# Tuning a minibinder against an Oleiphilus tetratricopeptide repeat protein

The starting design is a 66-residue minibinder that lays helix 3, and the loop leading into it, across the helices of its target, a tetratricopeptide repeat protein from an unclassified Oleiphilus.

Target sequence: MTQQVKTPSDIGAQPRQISAVSTKKVSPEDAPRMQAVEQAMQEADYDTASQLAGDLLKTYPNNAPLHINLGVIDLKLQRYDDALTHFNRGCELDPSNIHCPLFKGEALLALARYEDAETEYLRALALDDTSLYAHYGLGVIYDLYLMKYDLAEDHYQAFIDGADEETNAEDVKRVKIWKRLLKRKAS

Starting binder: MTLSEFLASIPVKKIKTFEDAPESIRKKFDELMEKSGGLPLSVPLLAAVFDKMLESAEELQEELAK

The two are predicted to dock like this:
């Protein structure tokens, strides 16, 4: 059974997604335990999820999905250094996971490592230049923390251009206001 | 209560950022953001958005008065 690959929306809305260099196959006895981790995450029981995943990691230290899941669990538990460590390891083990830059960016943002977070959000856009999450994040980072207002304007505009005004209406209203306010800061 | 009304009620002399806010305020903000729909945010970006919304509260309130 394949573990589901986590996305940034799983971090923020409905947590609910993994891979490996390691050849160690998950035994039939442990497959239900891997599922139990994901079930606990779906139930927002992050303390249980953390304990179960930590125990499995002792047997499967090179399971990329398990590291990504622990990263998400640690973000939810506000263990941001641990989250980044797990995301780094999981992403090294599965370089094909296109969501890895956003996972790392979130952890780095939480650690107030704004230039490092910028780098990861930009990597996410190199993989998918329509990512609303990445444009929103970069806009706020440039506006609030890095004070690079021309760049903030570009990413706010990209968010506005890509957003569905019916489903993202409140976000679009706010981002339009924030974009307008950048003119005061640039002067 | 709307999100704008909630933010206007925040004691800005005591709470300047999401990190300064008591857990009850952080949870209420998260709840109100989720109810408004839109892009689901992780806590790190939610915190940044909170800070930006506090910074821009006057302009947000002017837009809503229309």
């Amino acid at each position: 059974m394949t573990q589901q690959v986590k996305t940034p929306s799983d971090i923020g809305a409905q947590p609910r997604q993994i891979s490996a260099v390691s050849t160690k196959k998950v035994s039939p006895e442990d497959a239900p335990r891997m599922q139990a981790v994901e079930q606990a995450m779906q139930e927002a029981d992050y303390d249980t999820a953390s304990q179960l995943a930590g125990d499995l990691l002792k047997t499967y230290p090179n399971n990329a999905p398990l590291h990504i899941n622990l990263g998400v669990i640690d973000l939810k538990l506000q263990r941001y250094d641990d989250a980044l460590t797990h995301f780094n390891r999981g992403c090294e083990l599965d370089p094909s996971n296109i969501h890895c830059p956003l996972f790392k960016g979130e952890a780095l943002l939480a650690l107030a490592r704004y230039e490092d977070a910028e780098t990861e959000y930009l990597r996410a856009l190199a993989l998918d230049d329509t990512s609303l999450y990445a444009h929103y994040g970069l806009g706020v980072i440039y506006d609030l923390y890095l004070m690079k207002y021309d760049l903030a304007e570009d990413h706010y505009q990209a968010f506005i251009d890509g957003a569905d005004e019916e489903t993202n209406a409140e976000d679009v209203k706010r981002v339009k206001i924030w974009k307008r306010l950048l003119k005061r800061k640039a002067s | 209560m709307t999100l704008s009304e909630f933010l206007a009620s925040i004691p800005v002399k005591k709470i300047k950022t999401f990190e300064d806010a008591p857990e009850s305020i952080r949870k209420k903000f998260d709840e109100l953001m989720e109810k408004s729909g839109g892009l689901p945010l992780s806590v790190p970006l939610l915190a940044a958005v909170f800070d930006k919304m506090l910074e821009s509260a006057e302009e947000l309130q002017e837009e809503l008065a229309k």

Binder residues L39, L41 and L45 gather around the target's Y133, with Y136 nearby. Further along helix 3, the binder's K52, E55, E59 and E63 form salt bridges with the target's D143, K185, R184 and R180, respectively. All structures and binding effects here are computed predictions, not experimental measurements.

Each candidate is made from, and compared with, the current lead, meaning the best design so far. Mutations are always in the binder.

## 1. L41V

Binder L41 sits in the loop, against target Y133 and Y136. With valine there, the candidate ranks worse. V41 keeps Y136 but loses Y133, suggesting that the shorter side chain cannot span both rings. The starting design remains the current lead.

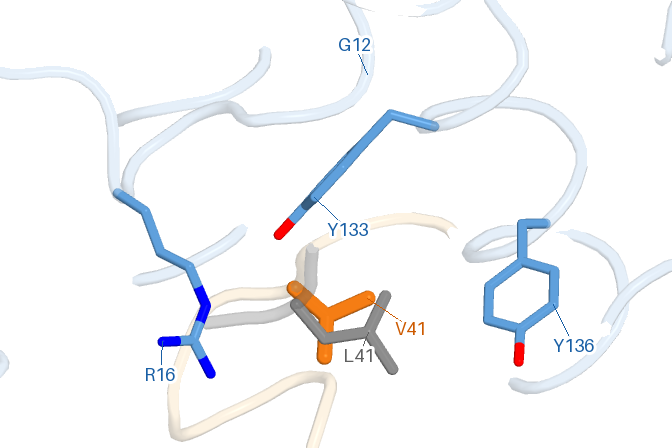
L41V near target Y133 and Y136, with the old side chain gray, the new one orange and target residues blue. These views use one predicted model apiece and draw its polar contacts as dashes; the description keeps to bonds found in a majority of the models.

## 2. V49L, K52Q and E55A

All three mutations fall in helix 3. V49 rests on target Y136, K52 pairs with target D143 and lies against W178, and E55 pairs with target K185.

Predicted binding is greatly reduced, and the binder cannot be placed reliably. Losing the salt bridges is a plausible cause, though crowding by the larger leucine could also contribute.

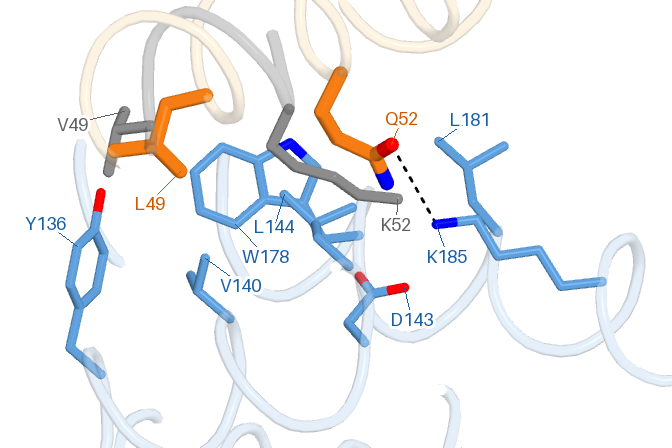
K52Q and V49L among target Y136, D143, W178 and K185.

## 3. P40S, K52Q and M53N

Loop residue P40 only grazes target Y133. In helix 3, K52 bridges to target D143, while M53 leans on target R174 and W178.

This candidate ranks far worse, with no dependable bound structure. It gives up loop rigidity, a positive charge and nonpolar packing together, so no single mutation can take the blame.

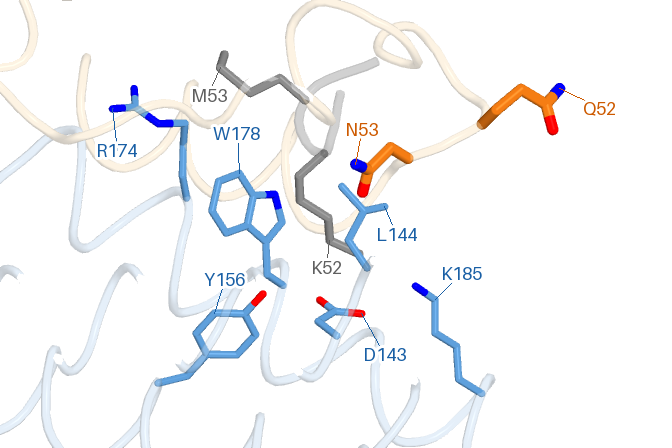
K52Q and M53N overlaid on the earlier pose, near target D143, R174 and W178.

## 4. L39Y, A48L and E55Y

In the loop, L39 nestles against target L132, Y133 and Y136. On helix 3, A48 meets target Y145 and E55 pairs with target K185.

The combination is predicted to destabilize the complex severely, leaving the binding mode uncertain. Each replacement is bulkier, so crowding may add to the loss of the glutamate's charge.

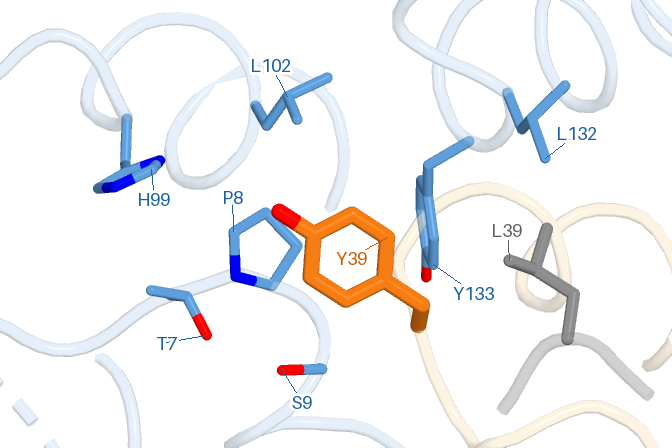
L39Y overlaid on the earlier pose, near target H99, L102, L132 and Y133.

## 5. V43L

V43, at the start of helix 3, makes only glancing contact with target Y80. Leucine is predicted to boost binding. L43 settles against target Q78, probably because its extra carbon reaches a surface that valine falls short of. This candidate becomes the current lead.

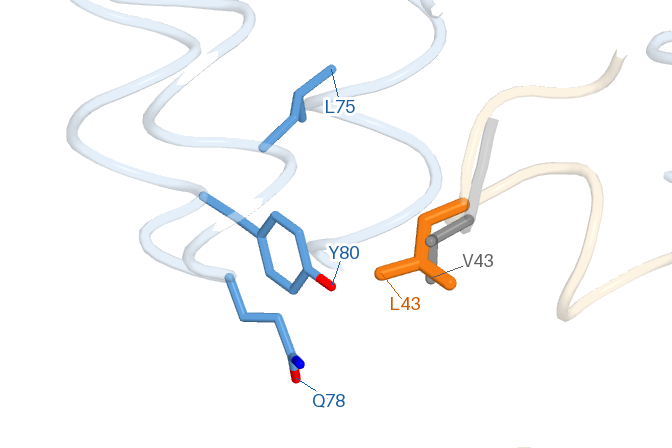
V43L beside target L75, Q78 and Y80.

## 6. L39V, P40L and L45H

Loop residue L39 contacts target L132, Y133 and Y136, and its neighbor P40 brushes Y133. L45, in helix 3, fits against target L109, Y133 and G137, with a backbone hydrogen bond to E106.

Predicted binding is sharply reduced, and no trustworthy pose emerges. Polar histidine may suit the snug site at position 45 poorly, but the loop mutations could matter as much.

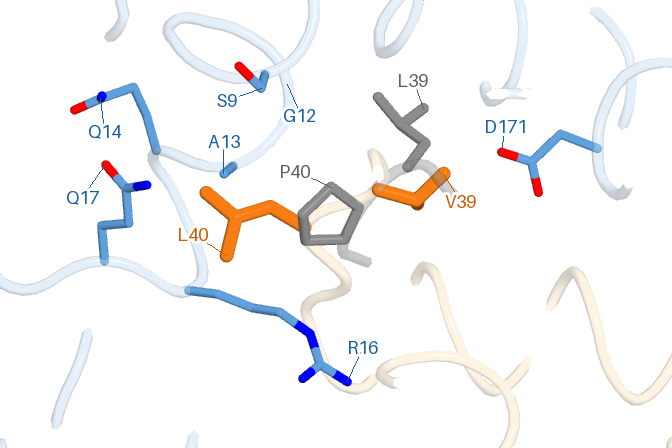
L39V and P40L overlaid on the earlier pose, near target S9, R16 and D171.

## 7. L43I, L46I and K52Q

Within helix 3, L43 touches target Q78, L46 has no consistent partner on the target, and K52 pairs with target D143.

The candidate ranks far worse, and its placement is unresolved. Every candidate carrying K52Q so far has fared badly, which casts suspicion on it without isolating it. The beta-branched isoleucines may also weaken the helix.

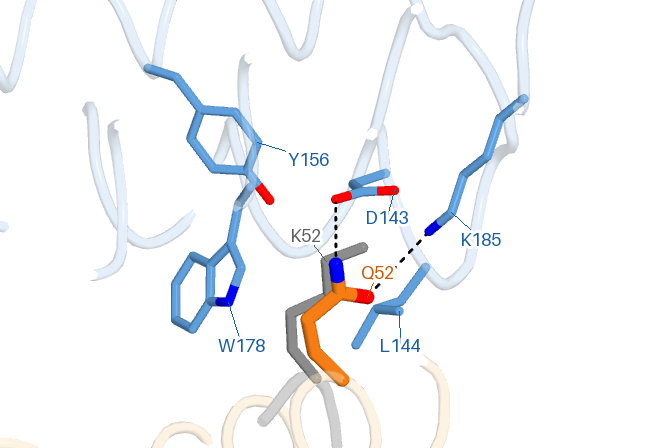
K52Q among target D143, L144, W178 and K185.

## 8. E55L

On helix 3, E55 forms a salt bridge with target K185 but also lies near the negatively charged target D143. Leucine is predicted to impair binding severely, and no reliable complex is modelled.

The attraction to K185 apparently outweighs any repulsion from D143. That fits candidates 2 and 4, which also remove this glutamate.

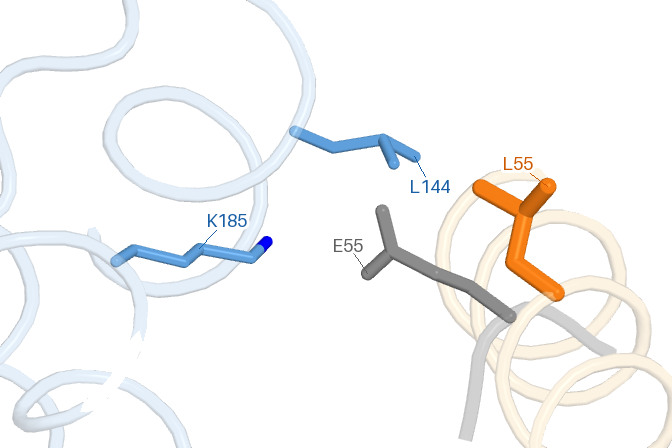
E55L overlaid on the earlier pose, beside target L144 and K185.

## 9. D30L

D30 lies in helix 2 and makes no lasting contact with the target. With leucine, predicted binding is improved.

L30 has no regular target partner either, but binder L3 now rests against target R174. The effect may be indirect, through how the binder's helices settle together. D30L joins V43L in the current lead.

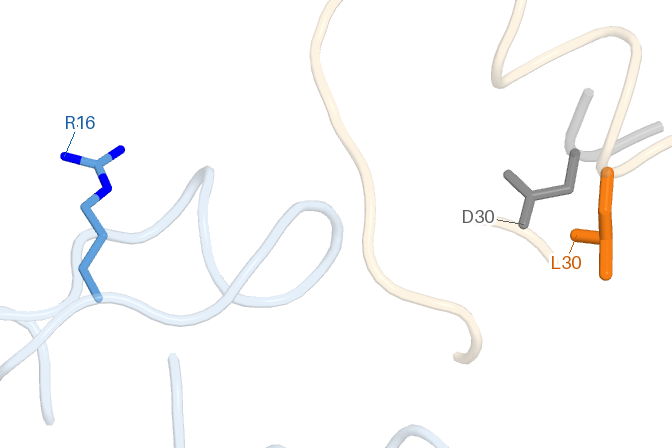
D30L shown with target R16.

## 10. L43E

This mutation puts a charge at the start of helix 3, where L43 lies against target Q78. The candidate ranks worse. E43 only skims Q78, so, taken with the original valine, the position seems to prefer a side chain that is both long enough and nonpolar.

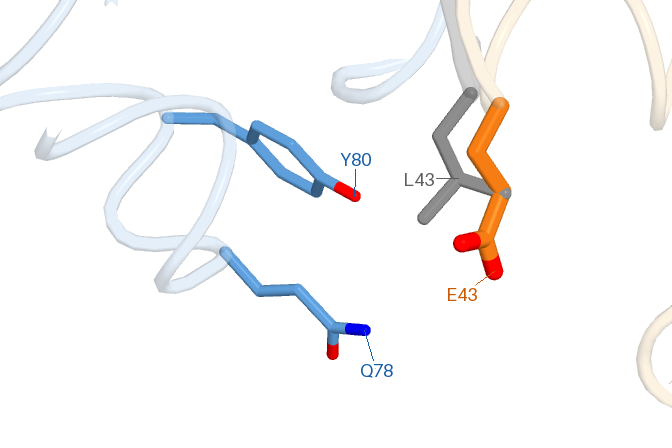
L43E beside target Q78 and Y80.

## 11. L41H

Histidine replaces the loop leucine that spans target Y133 and Y136. The mutation is predicted to diminish binding greatly.

H41 still touches both tyrosines and adds a hydrogen bond to target E106, but the binder shifts. Despite some gains elsewhere, binder L39 loses target L132 and its backbone hydrogen bond to D171, and binder L3 leaves target R174. Accommodating histidine probably pulls the loop out of register.

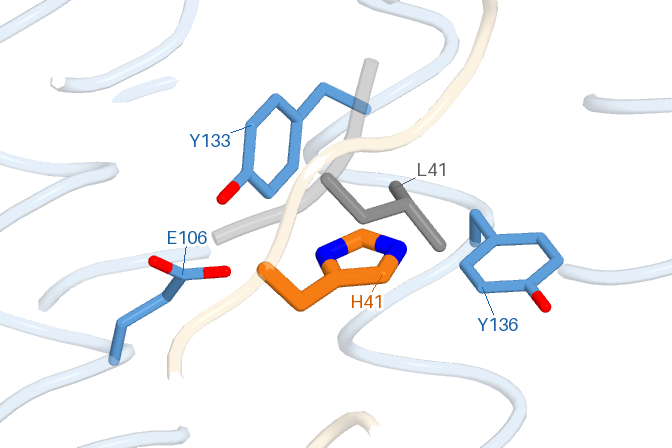
L41H with target E106, Y133 and Y136.

## 12. L3N

L3, in helix 1, leans on target R174 in the current lead. With asparagine, predicted binding is reduced.

N3 contacts and hydrogen-bonds to target E170 and R174, while binder K52 loses touch with target L144. The new bonds may gain little because these polar groups must give up water to form them.

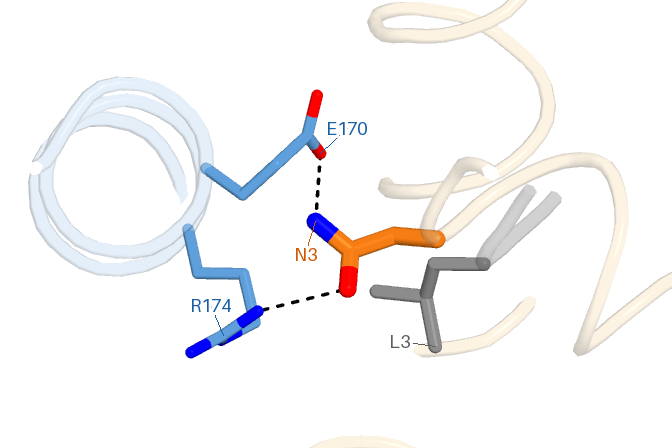
L3N beside target E170 and R174.

## 13. K52E

K52 in helix 3 pairs with target D143 and lies along L144 and W178, close to the target's positive K185. Reversing its charge is predicted to destabilize the complex greatly.

E52 gains a salt bridge to K185 but places a negative charge beside D143, and contacts elsewhere, including binder P44 with target E106, disappear. Complementing D143 appears to be this position's more important job.

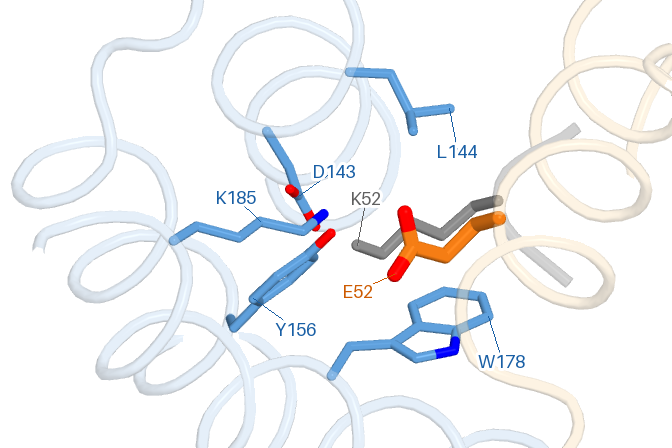
K52E among target D143, L144, W178 and K185.

## 14. A8E

A8 belongs to helix 1 and has no persistent target contact. The glutamate candidate ranks worse. E8 does not engage the target either, so the contacts leave this result unexplained.

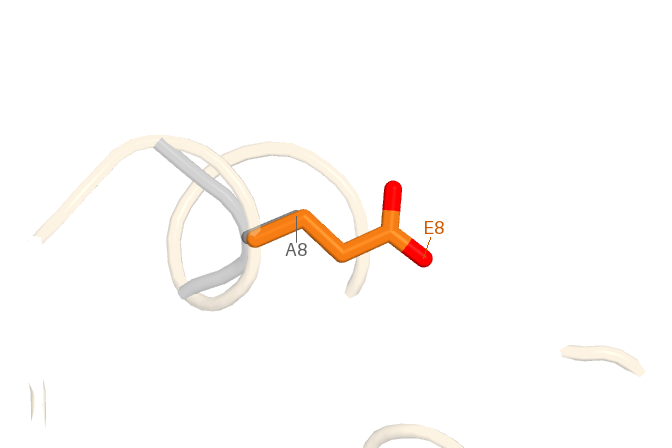
A8E, with no target residue near enough to draw.

## 15. L3I, L39I and S42Y

L3 in helix 1 touches target R174. In the loop, L39 contacts target L132, Y133 and Y136, and S42 hydrogen-bonds to target E106 and Y133. Together, the mutations are predicted to improve binding, and all three enter the current lead.

Y42 lies against target L75, K76 and E106 and keeps the backbone bond to Y133. I39 trades the target tyrosines for F159, retaining L132 and the backbone bond to D171. I3 scarcely reaches R174, while binder L45 gains a backbone bond to target E106. The tyrosine's broad surface may drive the gain, but it is not tested alone.

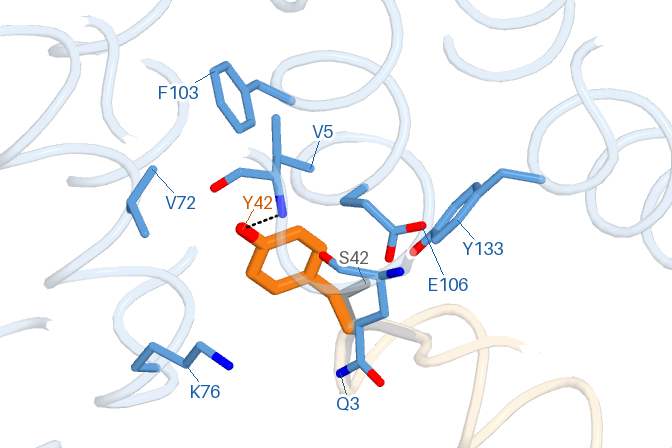
S42Y among target V72, K76, F103, E106 and Y133.

## 16. M33Q, L43T and E63Y

M33 in helix 2 lightly touches target R174. In helix 3, L43 meets target Q78, while E63 rests on target I177 and pairs with R180. This candidate ranks far worse.

Q33 stays marginal, T43 merely brushes target K76, and binder P44 loses target Y80. Y63 keeps I177 without the salt bridge. Losses at both ends of helix 3 may share responsibility.

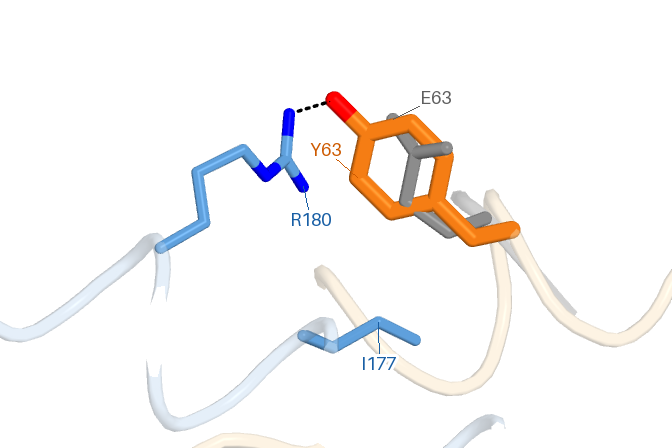
E63Y beside target I177 and R180.

## 17. E63R

Here E63 alone changes, reversing the charge next to target I177 and R180. Predicted binding is greatly reduced.

R63 finds no stable partner, binder L60 loses target R174 and I177, and binder L64 loses target K173. Repulsion from this basic patch probably lifts the end of helix 3.

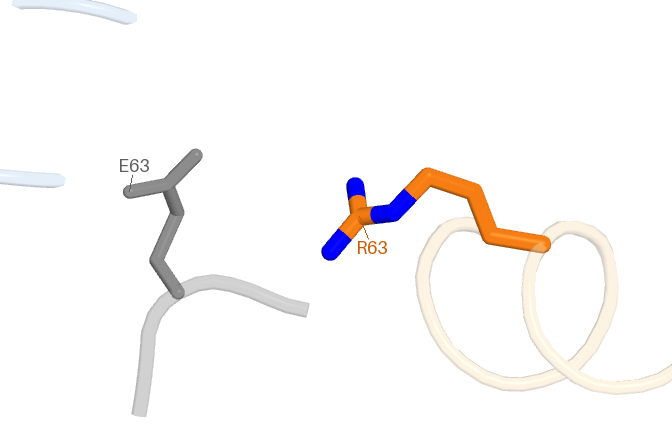
E63R, with the old binder overlaid on the new pose and no target residue near enough to draw.

## 18. M53D

M53, midway along helix 3, lies against target R174. Aspartate is predicted to impair binding severely, and the binder has no convincing placement.

An acid beside arginine looks attractive, but methionine probably supplies nonpolar packing along the arginine's side chain that short, charged aspartate cannot. Candidate 3, which includes M53N, is consistent with this.

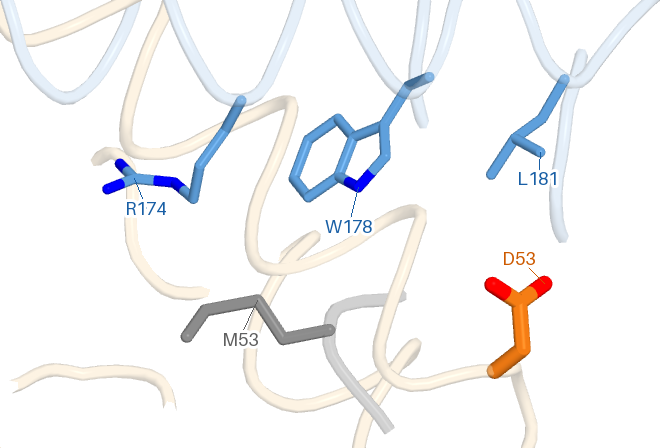
M53D overlaid on the earlier pose, near target R174, W178 and L181.

## The resulting design and what this target wants

The best design is candidate 15, carrying L3I, D30L, L39I, S42Y and V43L. It ranks far better than the start, and its interface is predicted with confidence.

Final binder: MTISEFLASIPVKKIKTFEDAPESIRKKFLELMEKSGGIPLYLPLLAAVFDKMLESAEELQEELAK

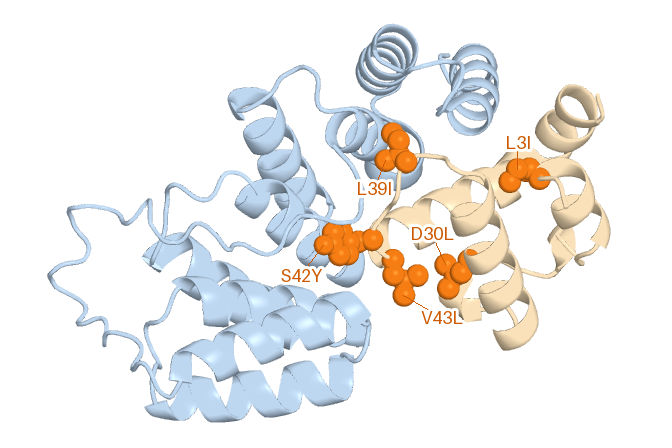
The final complex, with the target pale blue, the binder pale orange and side chains that differ from the start as orange spheres.

The predictions favor nonpolar packing from the binder's loop and the start of helix 3. Leucine at 41 spans target Y133 and Y136, leucine at 43 reaches target Q78, and binder P44 and L45 cover target L109. Isoleucine at 39 and tyrosine at 42 are favored as part of a set with I3, and preserve the backbone bonds to target D171 and Y133. Leucine at 30 seems to help indirectly.

Along helix 3, the predictions favor keeping the original charge pattern: a positive side chain at 52 for target D143, and negative ones at 55 and 63 for target K185 and R180. Position 53 appears to need a long nonpolar side chain against target R174. Binder S56, E59 and L60 also line this surface, though their preferences are untested.

The changes to avoid, on these predictions, are removing or reversing those charges and putting shorter or more polar side chains at 41, 43 or 53. A new hydrogen bond or salt bridge is not expected to improve binding if it disturbs the packing and charge pairs already in place.